# Reshaping a minibinder for a bacterial serine/threonine-protein kinase B

The target was serine/threonine-protein kinase B from Candidatus Venteria ishoeyi, possibly a single domain of it: MNHQMTVLFMSFVLSPLCFAESTVAPETAPMQIKQAAKPAQDKNANRQQLLQSKACQECDLSGMDLSGLDLTAANLNSAILKNVNLKGANLEGADLSGANLEGADLSAAKLKGAVLFNTILYKAKLEGTDLSDRSATEIKEMTSKPVQTPPVTSRGIRG

The starting design was a 63-residue minibinder: SPAAERQRREIREEFAGKEAEIRRHYARELAAGRQSPEETLAKFERNLRQLQRYYEEQMAEVQ

Computed backbone of the complex, before any changes:
């Protein structure tokens, strides 16, 4: 069920009219450089790259320990950071746009000035996280499940 | 089941809405010229791929 639905979704959603392109574009994207980033993902190599250059776009760092690190202004655009340990890390000014931080531990991390457009923070731990440049409404939106079922209780309530 | 079908439909609709939001955001970034067009488009494409990946995970949970 899910695998057939996934294929059909990719075809339907990603074929919005004029682009009769493949729904999956692993190497055929018009912008040449997007596929050349990392053909094989070695998390230890990714971590070393991040530490050495402060850049690891679209790389897989899921589950890794990045606690306490100085990642100021790091480029983590669209990185996979699921369940990563970022406790106490300094991410001031970092680019986390499009990154997946679901389930990440950001306790006591510094995120002032970070770019968080379309960042997935569902289930992230944010206790003591410095988000002081953001409103409570923005924080609530960023931590909500991006895709949710409708409230069943409102439909299941009967007299 | 009817509940699962409603859930899948709503996930599809929300995904389409988020895709449109990403397209608008990066169209504005291109027009603003704050970064090179090449870098802006690369970010756009990476954002879409991450959204697709996350969407597939959500659909797999509908079971």
């Amino acid at each position: 069920m899910n695998h057939q639905m996934t294929v059909l979704f990719m075809s339907f959603v990603l074929s919005p009219l004029c682009f009769a392109e493949s729904t999956v574009a692993p190497e055929t994207a018009p912008m040449q450089i997007k596929q050349a980033a990392k053909p094989a993902q070695d998390k230890n190599a990714n971590r070393q790259q991040l530490l050495q250059s402060k850049a690891c776009q679209e790389c897989d760092l899921s589950g890794m320990d990045l606690s306490g690190l100085d990642l100021t202004a790091a480029n983590l655009n669209s990185a996979i950071l699921k369940n990563v340990n970022l406790k106490g890390a300094n991410l001031e000014g970092a680019d986390l746009s499009g990154a997946n931080l679901e389930g990440a531990d950001l306790s006591a991390a510094k995120l002032k000035g970070a770019v968080l457009f379309n960042t997935i923070l569902y289930k992230a731990k944010l206790e003591g996280t410095d988000l002081s440049d953001r409103s409570a409404t923005e924080i609530k939106e960023m931590t909500s499940k991006p895709v949710q079922t409708p409230p069943v209780t409102s439909r299941g309530i009967r007299g | 089941s009817p509940a699962a079908e409603r859930q899948r439909r709503e996930i599809r609709e929300e995904f389409a809405g988020k895709e449109a939001e990403i397209r608008r955001h990066y169209a504005r970034e291109l027009a603003a010229g704050r970064q090179s067009p090449e870098e802006t488009l690369a970010k756009f494409e990476r954002n879409l791929r991450q959204l697709q990946r996350y969407y597939e995970e959500q659909m797999a949970e509908v079971q």

The site consisted mostly of target loops. The binder's helix 1 lay against the target's Phe117, Asn118, Pro146, Val147 and Pro150. Helix 2 crossed a polar patch around the target's Glu58, Asn77, Ser78 and Asp95, then reached Lys82, Ile120 and Lys145. Every structure and change in binding described here came from computation, not experiment.

## The polar patch and the Phe117 edge

Once R12T+E19V+H25W+K43Q was made, the predicted interaction with the target was severely undermined. The variant could not be placed with confidence. The binder's Arg12 and Glu19 had made no lasting contact, but its His25 had rested on the target's Phe117, and its Lys43 had touched the target's Asn77 and formed a salt bridge with Asp95. Losing that charge or crowding Phe117 could have hurt, though no swap could be blamed individually.

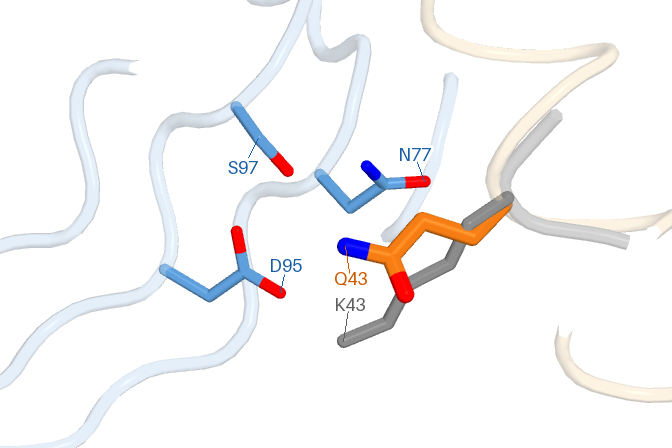
K43Q near the target's Asn77, Asp95 and Ser97, with the variant laid onto the earlier pose, the old side chain gray, the new one orange and target residues blue. These views use one predicted model apiece and draw its polar contacts as dashes; only those that persist from model to model count as bonds in the text.

When introduced into this binder, R8K+Y26W+R49S+Q50H greatly impaired predicted binding. Again, no reliable pose emerged. The binder's Arg8 had been free of steady contacts, while its Tyr26 had leaned on the target's Phe117 and its Arg49 had paired with the target's Glu58. Its Gln50 had hydrogen-bonded to the target backbone at Ser78 and Ala79. Serine cannot form a salt bridge, and histidine lacks glutamine's flexibility, so there were several plausible causes.

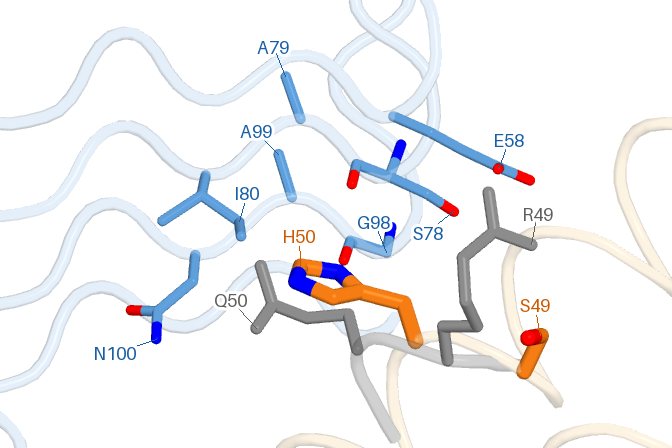
Q50H and R49S beside the target's Glu58, Ser78, Ala79 and Asn100.

With N47D, binding fell, according to the model. The binder's Asp47 kept the backbone hydrogen bond that asparagine had made to the target's Ser78 and added bonds to Asn77 and Ser78. However, the pose moved, and the binder's Tyr26 came away from the target's Phe117. The new hydrogen bonds may not have repaid that lost aromatic packing.

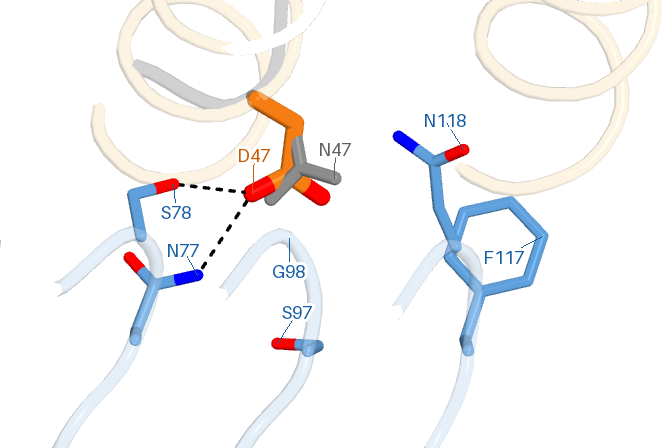
N47D near the target's Asn77, Ser78 and Phe117, with the old binder laid onto the new pose.

The model suggested that E21M+E45L+R46K+Q52M left affinity far lower than before. The variant's position on the target was uncertain. The binder's Glu21 had only grazed the target's Phe117, and its Glu45 and Gln52 had held no steady contact. Its Arg46, however, had lain against the target's Gln57, Glu58 and Ser78 and hydrogen-bonded to Asn77. That made R46K the natural suspect, though this variant could not prove it.

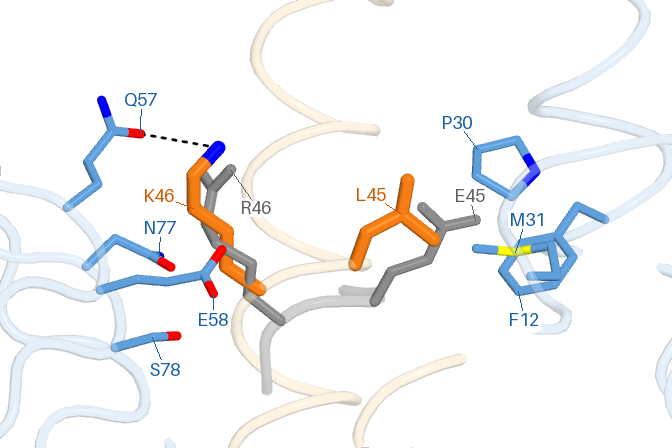
R46K and E45L with the target's Phe12, Met31, Gln57, Glu58, Asn77 and Ser78.

## Along helix 2

E61T roughly matched the best design so far, still the starting one, in predicted binding. The pose shifted, but neither glutamate nor threonine engaged the target steadily from this spot near the binder's C-terminus. The swap was not kept.

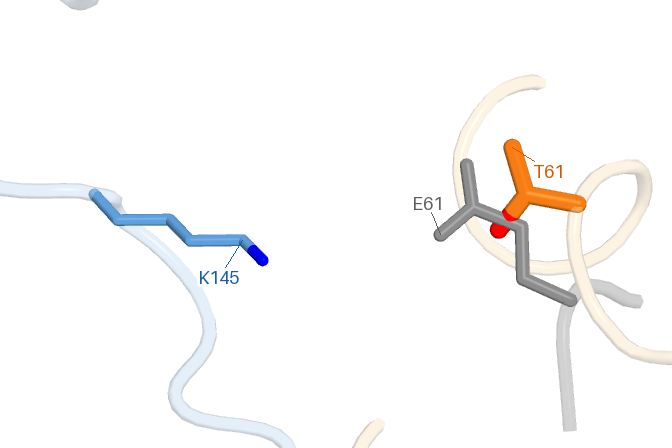
E61T near the target's Lys145.

Carrying K43N, the binder was expected to bind far more weakly. No dependable pose was found. Asparagine is shorter than lysine and neutral, so it could not keep the salt bridge to the target's Asp95. Together with the earlier variant containing glutamine here, this suggested that the position needed a long, positively charged side chain.

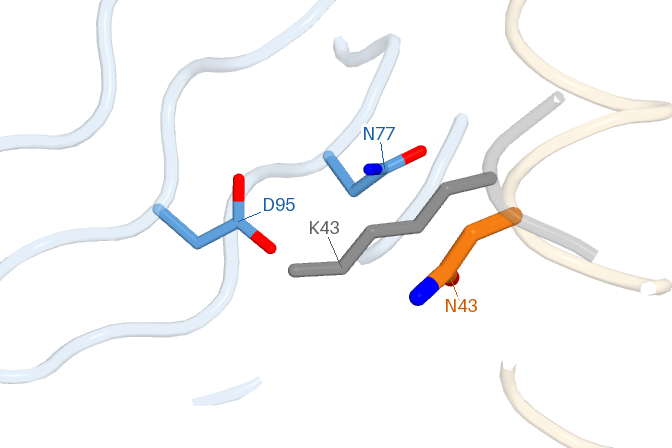
K43N beside the target's Asn77 and Asp95.

Once A60H was made, the modelled interaction stayed about as strong. Neither residue held on to the target. In a shifted pose, the binder's Glu14 gained a hydrogen bond to the target's Val147 backbone, and its Tyr55 and Gln58 met the target's Pro146. These additions brought no clear benefit, and alanine stayed.

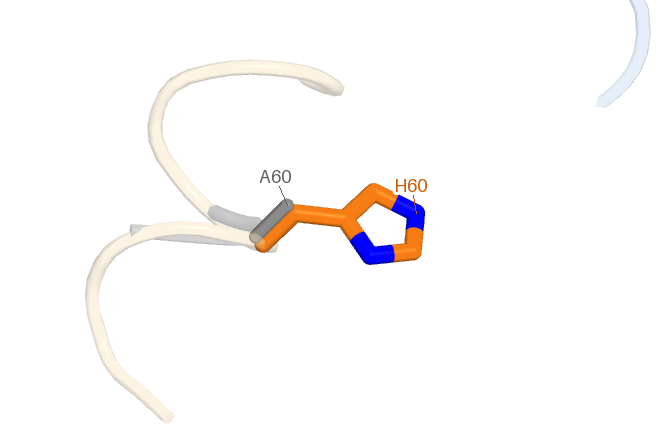
A60H, with the old binder laid onto the new pose and no target residue close enough to draw.

Introducing Y26W+R46M+N47E+E56Y sharply impaired computed binding. The model could not settle on a pose. The binder's Glu56 had lacked a steady partner, but the other swaps altered its contacts with the target's Phe117, Asn77 and Ser78. Methionine cannot donate arginine's side-chain hydrogen bonds, and glutamate added length and charge at position 47. Their separate effects remained unknown.

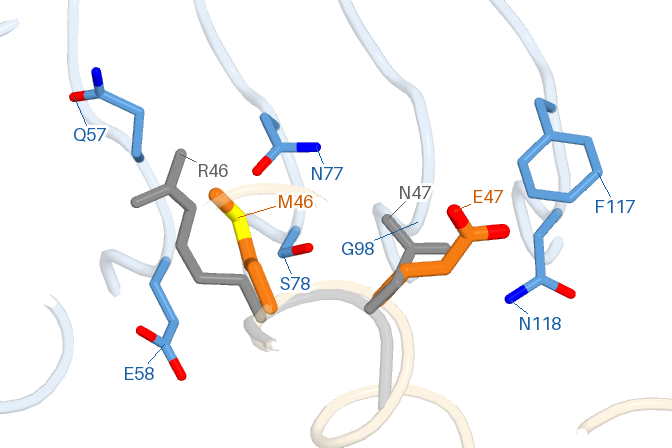
R46M and N47E near the target's Glu58, Asn77 and Ser78, with the variant laid onto the earlier pose.

With E57T, predicted binding dropped. The binder's Glu57 had formed a salt bridge with the target's Lys82, despite lying near the like-charged Glu102. The short, neutral threonine made no lasting contact, and the pose shifted. The attraction had apparently been worth more than the repulsion cost.

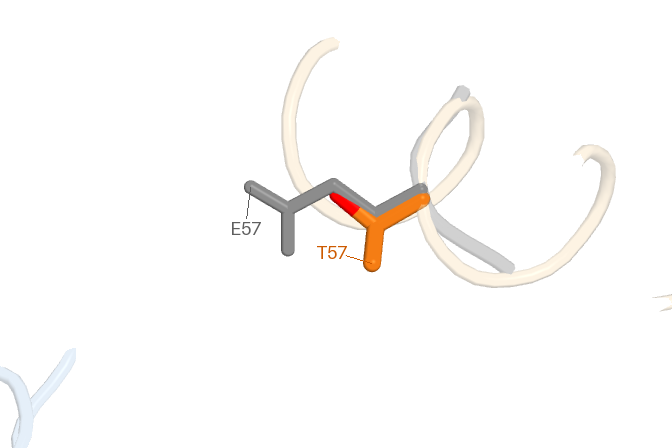
E57T, with the old binder laid onto the new pose and no target residue within drawing range.

The model suggested that Y54R left affinity much lower. It offered no trustworthy placement. The binder's Tyr54 had nestled against the target's Ile120 and Pro146, nonpolar surfaces that suit an aromatic ring. A flexible, charged arginine was probably a poor substitute there.

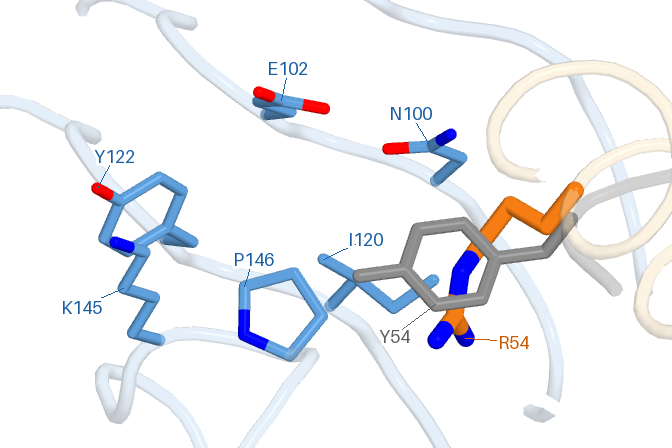
Y54R among the target's Ile120, Tyr122, Lys145 and Pro146.

Q52E was about level with the best design so far in the predictions. The binder's Gln52 had had no regular partner, and glutamate merely brushed the target's Gln32 in a shifted pose. This peripheral swap was left behind.

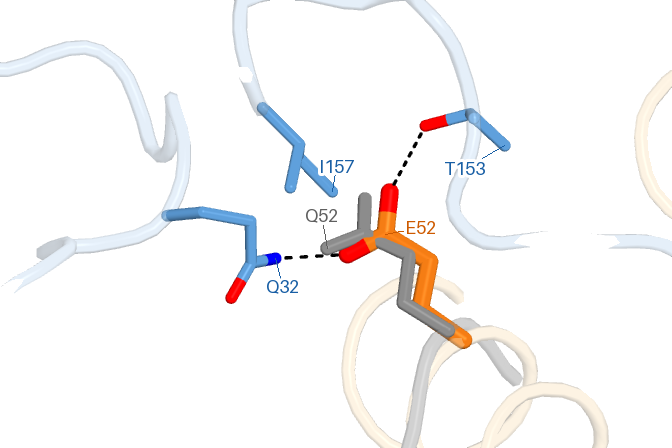
Q52E near the target's Gln32, Thr153 and Ile157, with the old binder laid onto the new pose.

## Helix 1 and the Pro146–Val147 loop

Carrying I11L, the binder was predicted to bind more strongly, and this became the best design so far. Isoleucine had packed against the target's Val147, whereas leucine only skimmed Pro146 and Val147. As the pose adjusted, the binder's Glu10 reached the target's Val147 and its Gln58 reached Pro146. The gain may therefore have come from how the binder settled, more than from leucine's own contacts.

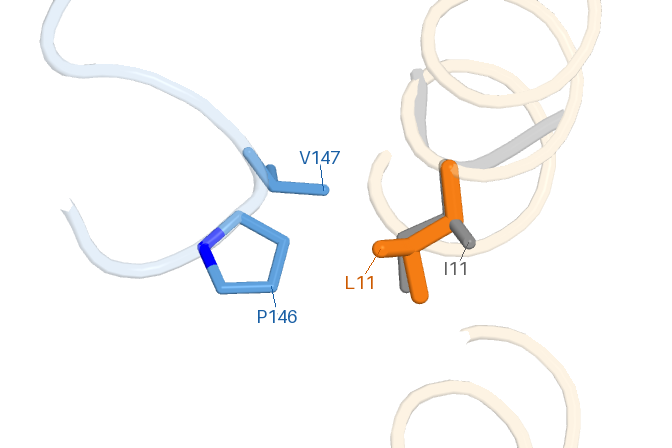
I11L beside the target's Pro146 and Val147, with the old binder laid onto the new pose.

Once E14Y was added, the predicted interaction was strengthened, and the swap was carried forward with I11L. Tyrosine gave up glutamate's hydrogen bond to the target's Val147 backbone but stayed against Pro146, and aromatic rings stack well on proline. The shifted pose also brought the binder's Phe15 onto the target's Pro146 and its Glu19 onto the target's Phe19. The binder's Gln50 gained a hydrogen bond to the target's Gly98 backbone.

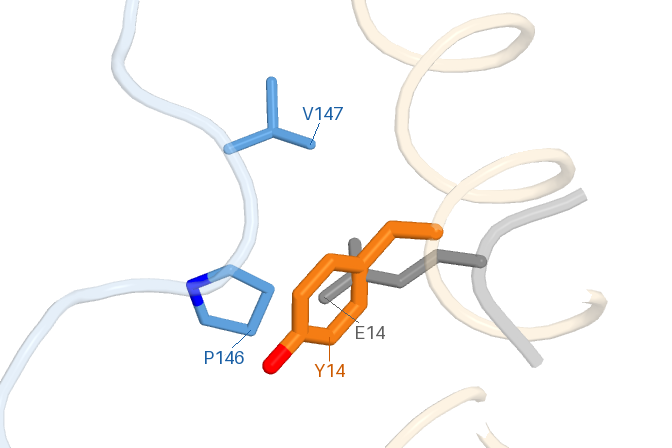
E14Y against the target's Pro146 and Val147.

Introduced into this new binder, Y14H impaired modelled binding, so tyrosine stayed. Histidine still touched the target's Pro146, and a change of pose put the binder's Gln52 against the target's Met31. These contacts did not explain the decline, though a smaller, more polar ring may have covered the proline less well.

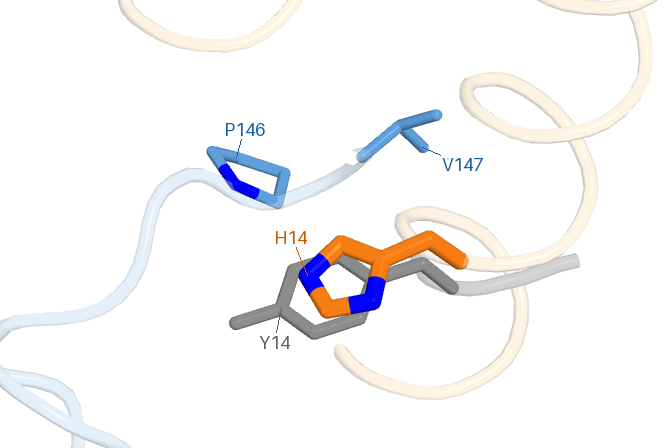
Y14H against the target's Pro146 and Val147.

## The target's N-terminal region and the charged contacts

With F44R, binding held about steady in the model, and the swap was not adopted. In the best design so far, the binder's Phe44 had rested on the target's Phe12 and Val13. Arginine made no steady contact, the pose moved, and the binder's Leu51 left the target's Phe19. That hydrophobic packing evidently contributed little.

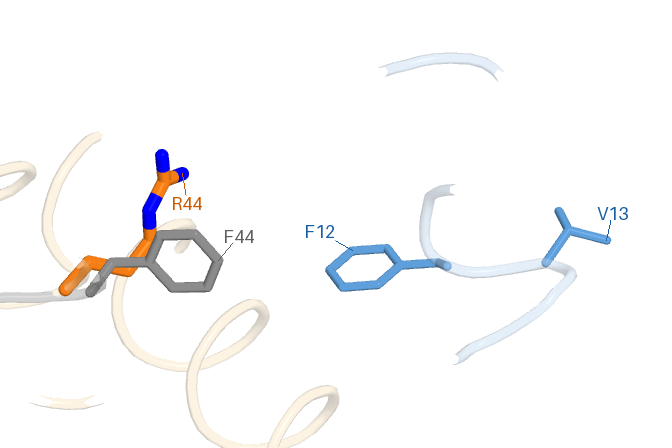
F44R near the target's Phe12 and Val13.

The model suggested that R49Y left affinity far lower. Tyrosine traded the salt bridge with the target's Glu58 for packing against Lys38. The binder's Arg53 also lost a bridge to Glu58, and its Gln50 lost hydrogen bonds to the target backbone at Ala79 and Gly98, though it gained packing on Ser78. The binder's Glu21 ended up near the target's like-charged Glu141. Arg49 thus seemed to hold a wider polar network in place.

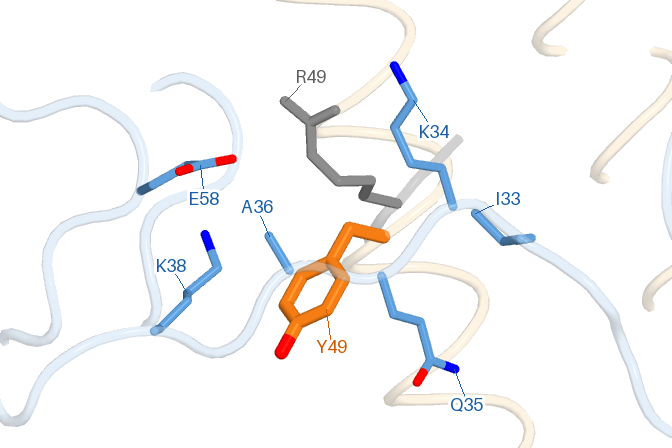
R49Y with the target's Glu58, Lys38 and Ile33 to Ala36.

Q7E+L11I+R12Y+Q58K outperformed the best design so far in predicted binding and replaced it. The binder's Glu7 formed a salt bridge with the target's Lys145, where glutamine had only grazed that loop. Its Tyr12 lay against the target's Met5 and Phe9, where arginine had just brushed Phe19. Its Lys58 kept the Pro146 contact and paired with the target's Glu102, while the restored Ile11 touched Pro146 and Val147 only lightly.

In the shifted pose, the binder's Glu10 left the target's Val147 for a backbone-to-backbone hydrogen bond with Gln148, which the binder's Glu13 also met. Its Phe15 and Glu19 lost the target's Phe19. Complementary charges and aromatic packing plausibly helped, but no single swap could be credited.

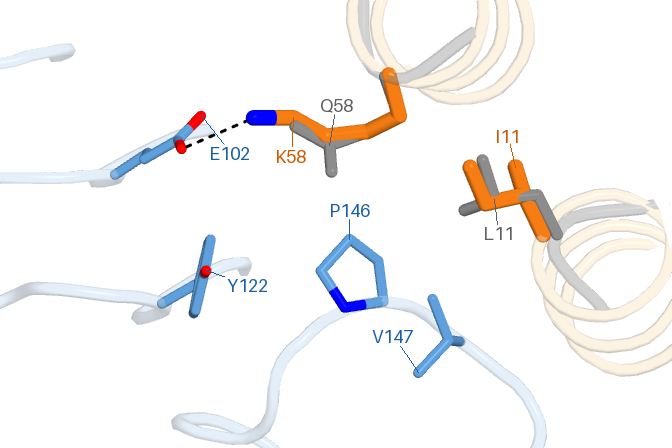
Q58K and L11I near the target's Glu102, Tyr122, Pro146 and Val147, with the old binder laid onto the new pose.

Carrying R46K, this binder was expected to be far weaker, so arginine stayed. No convincing pose remained, as with the earlier variants that put lysine or methionine here. Lysine preserved the charge, which suggested that arginine's broad, flat tip mattered for lying against the target's Gln57, Glu58 and Ser78 while hydrogen-bonding to Asn77.

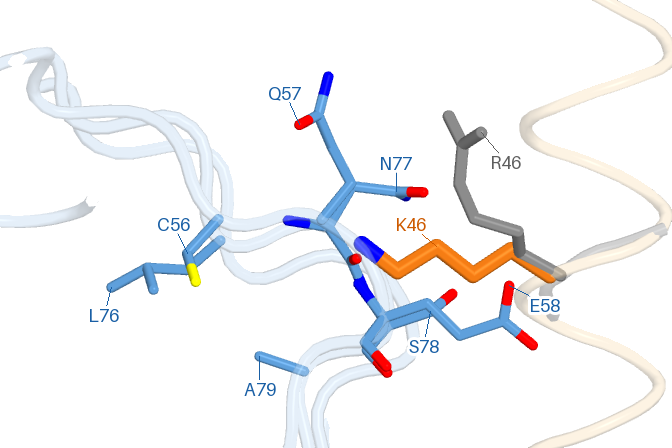
R46K near the target's Gln57, Glu58, Asn77 and Ser78, with the variant laid onto the earlier pose.

## What this target wants from a binder

The best design overall carried Q7E+R12Y+E14Y+Q58K, with position 11 back at isoleucine: SPAAERERREIYEYFAGKEAEIRRHYARELAAGRQSPEETLAKFERNLRQLQRYYEEKMAEVQ

Its interface was modelled with confidence, and its predicted binding was far better than that of the start.

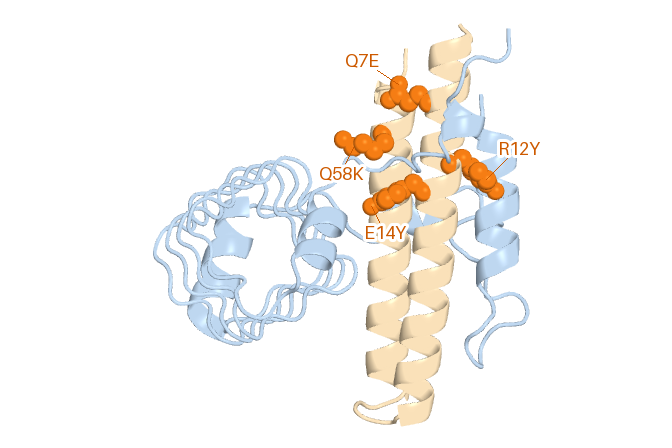
The whole final complex, with the target pale blue, the binder pale orange and the side chains that differ from the start as orange spheres.

The predictions favored keeping the polar core of helix 2. The binder needed Lys43 facing the target's Asp95, Arg46 at Asn77 and Ser78, Arg49 facing Glu58, and Glu57 facing Lys82. Asparagine did better than aspartate at binder position 47, and Gln50 supplied hydrogen bonds to the target backbone, though it was never swapped alone.

Around the target's Pro146, the predictions favored tyrosine at binder positions 14 and 54. The binder's Glu7, Tyr12 and Lys58 were supported as a group, while positions 44, 52, 60 and 61 tolerated the single swaps tried. The predictions argued against neutralizing the core salt bridges, treating lysine as a stand-in for Arg46, putting arginine against the target's Ile120 and Pro146, or gaining hydrogen bonds at the expense of packing on its Phe117.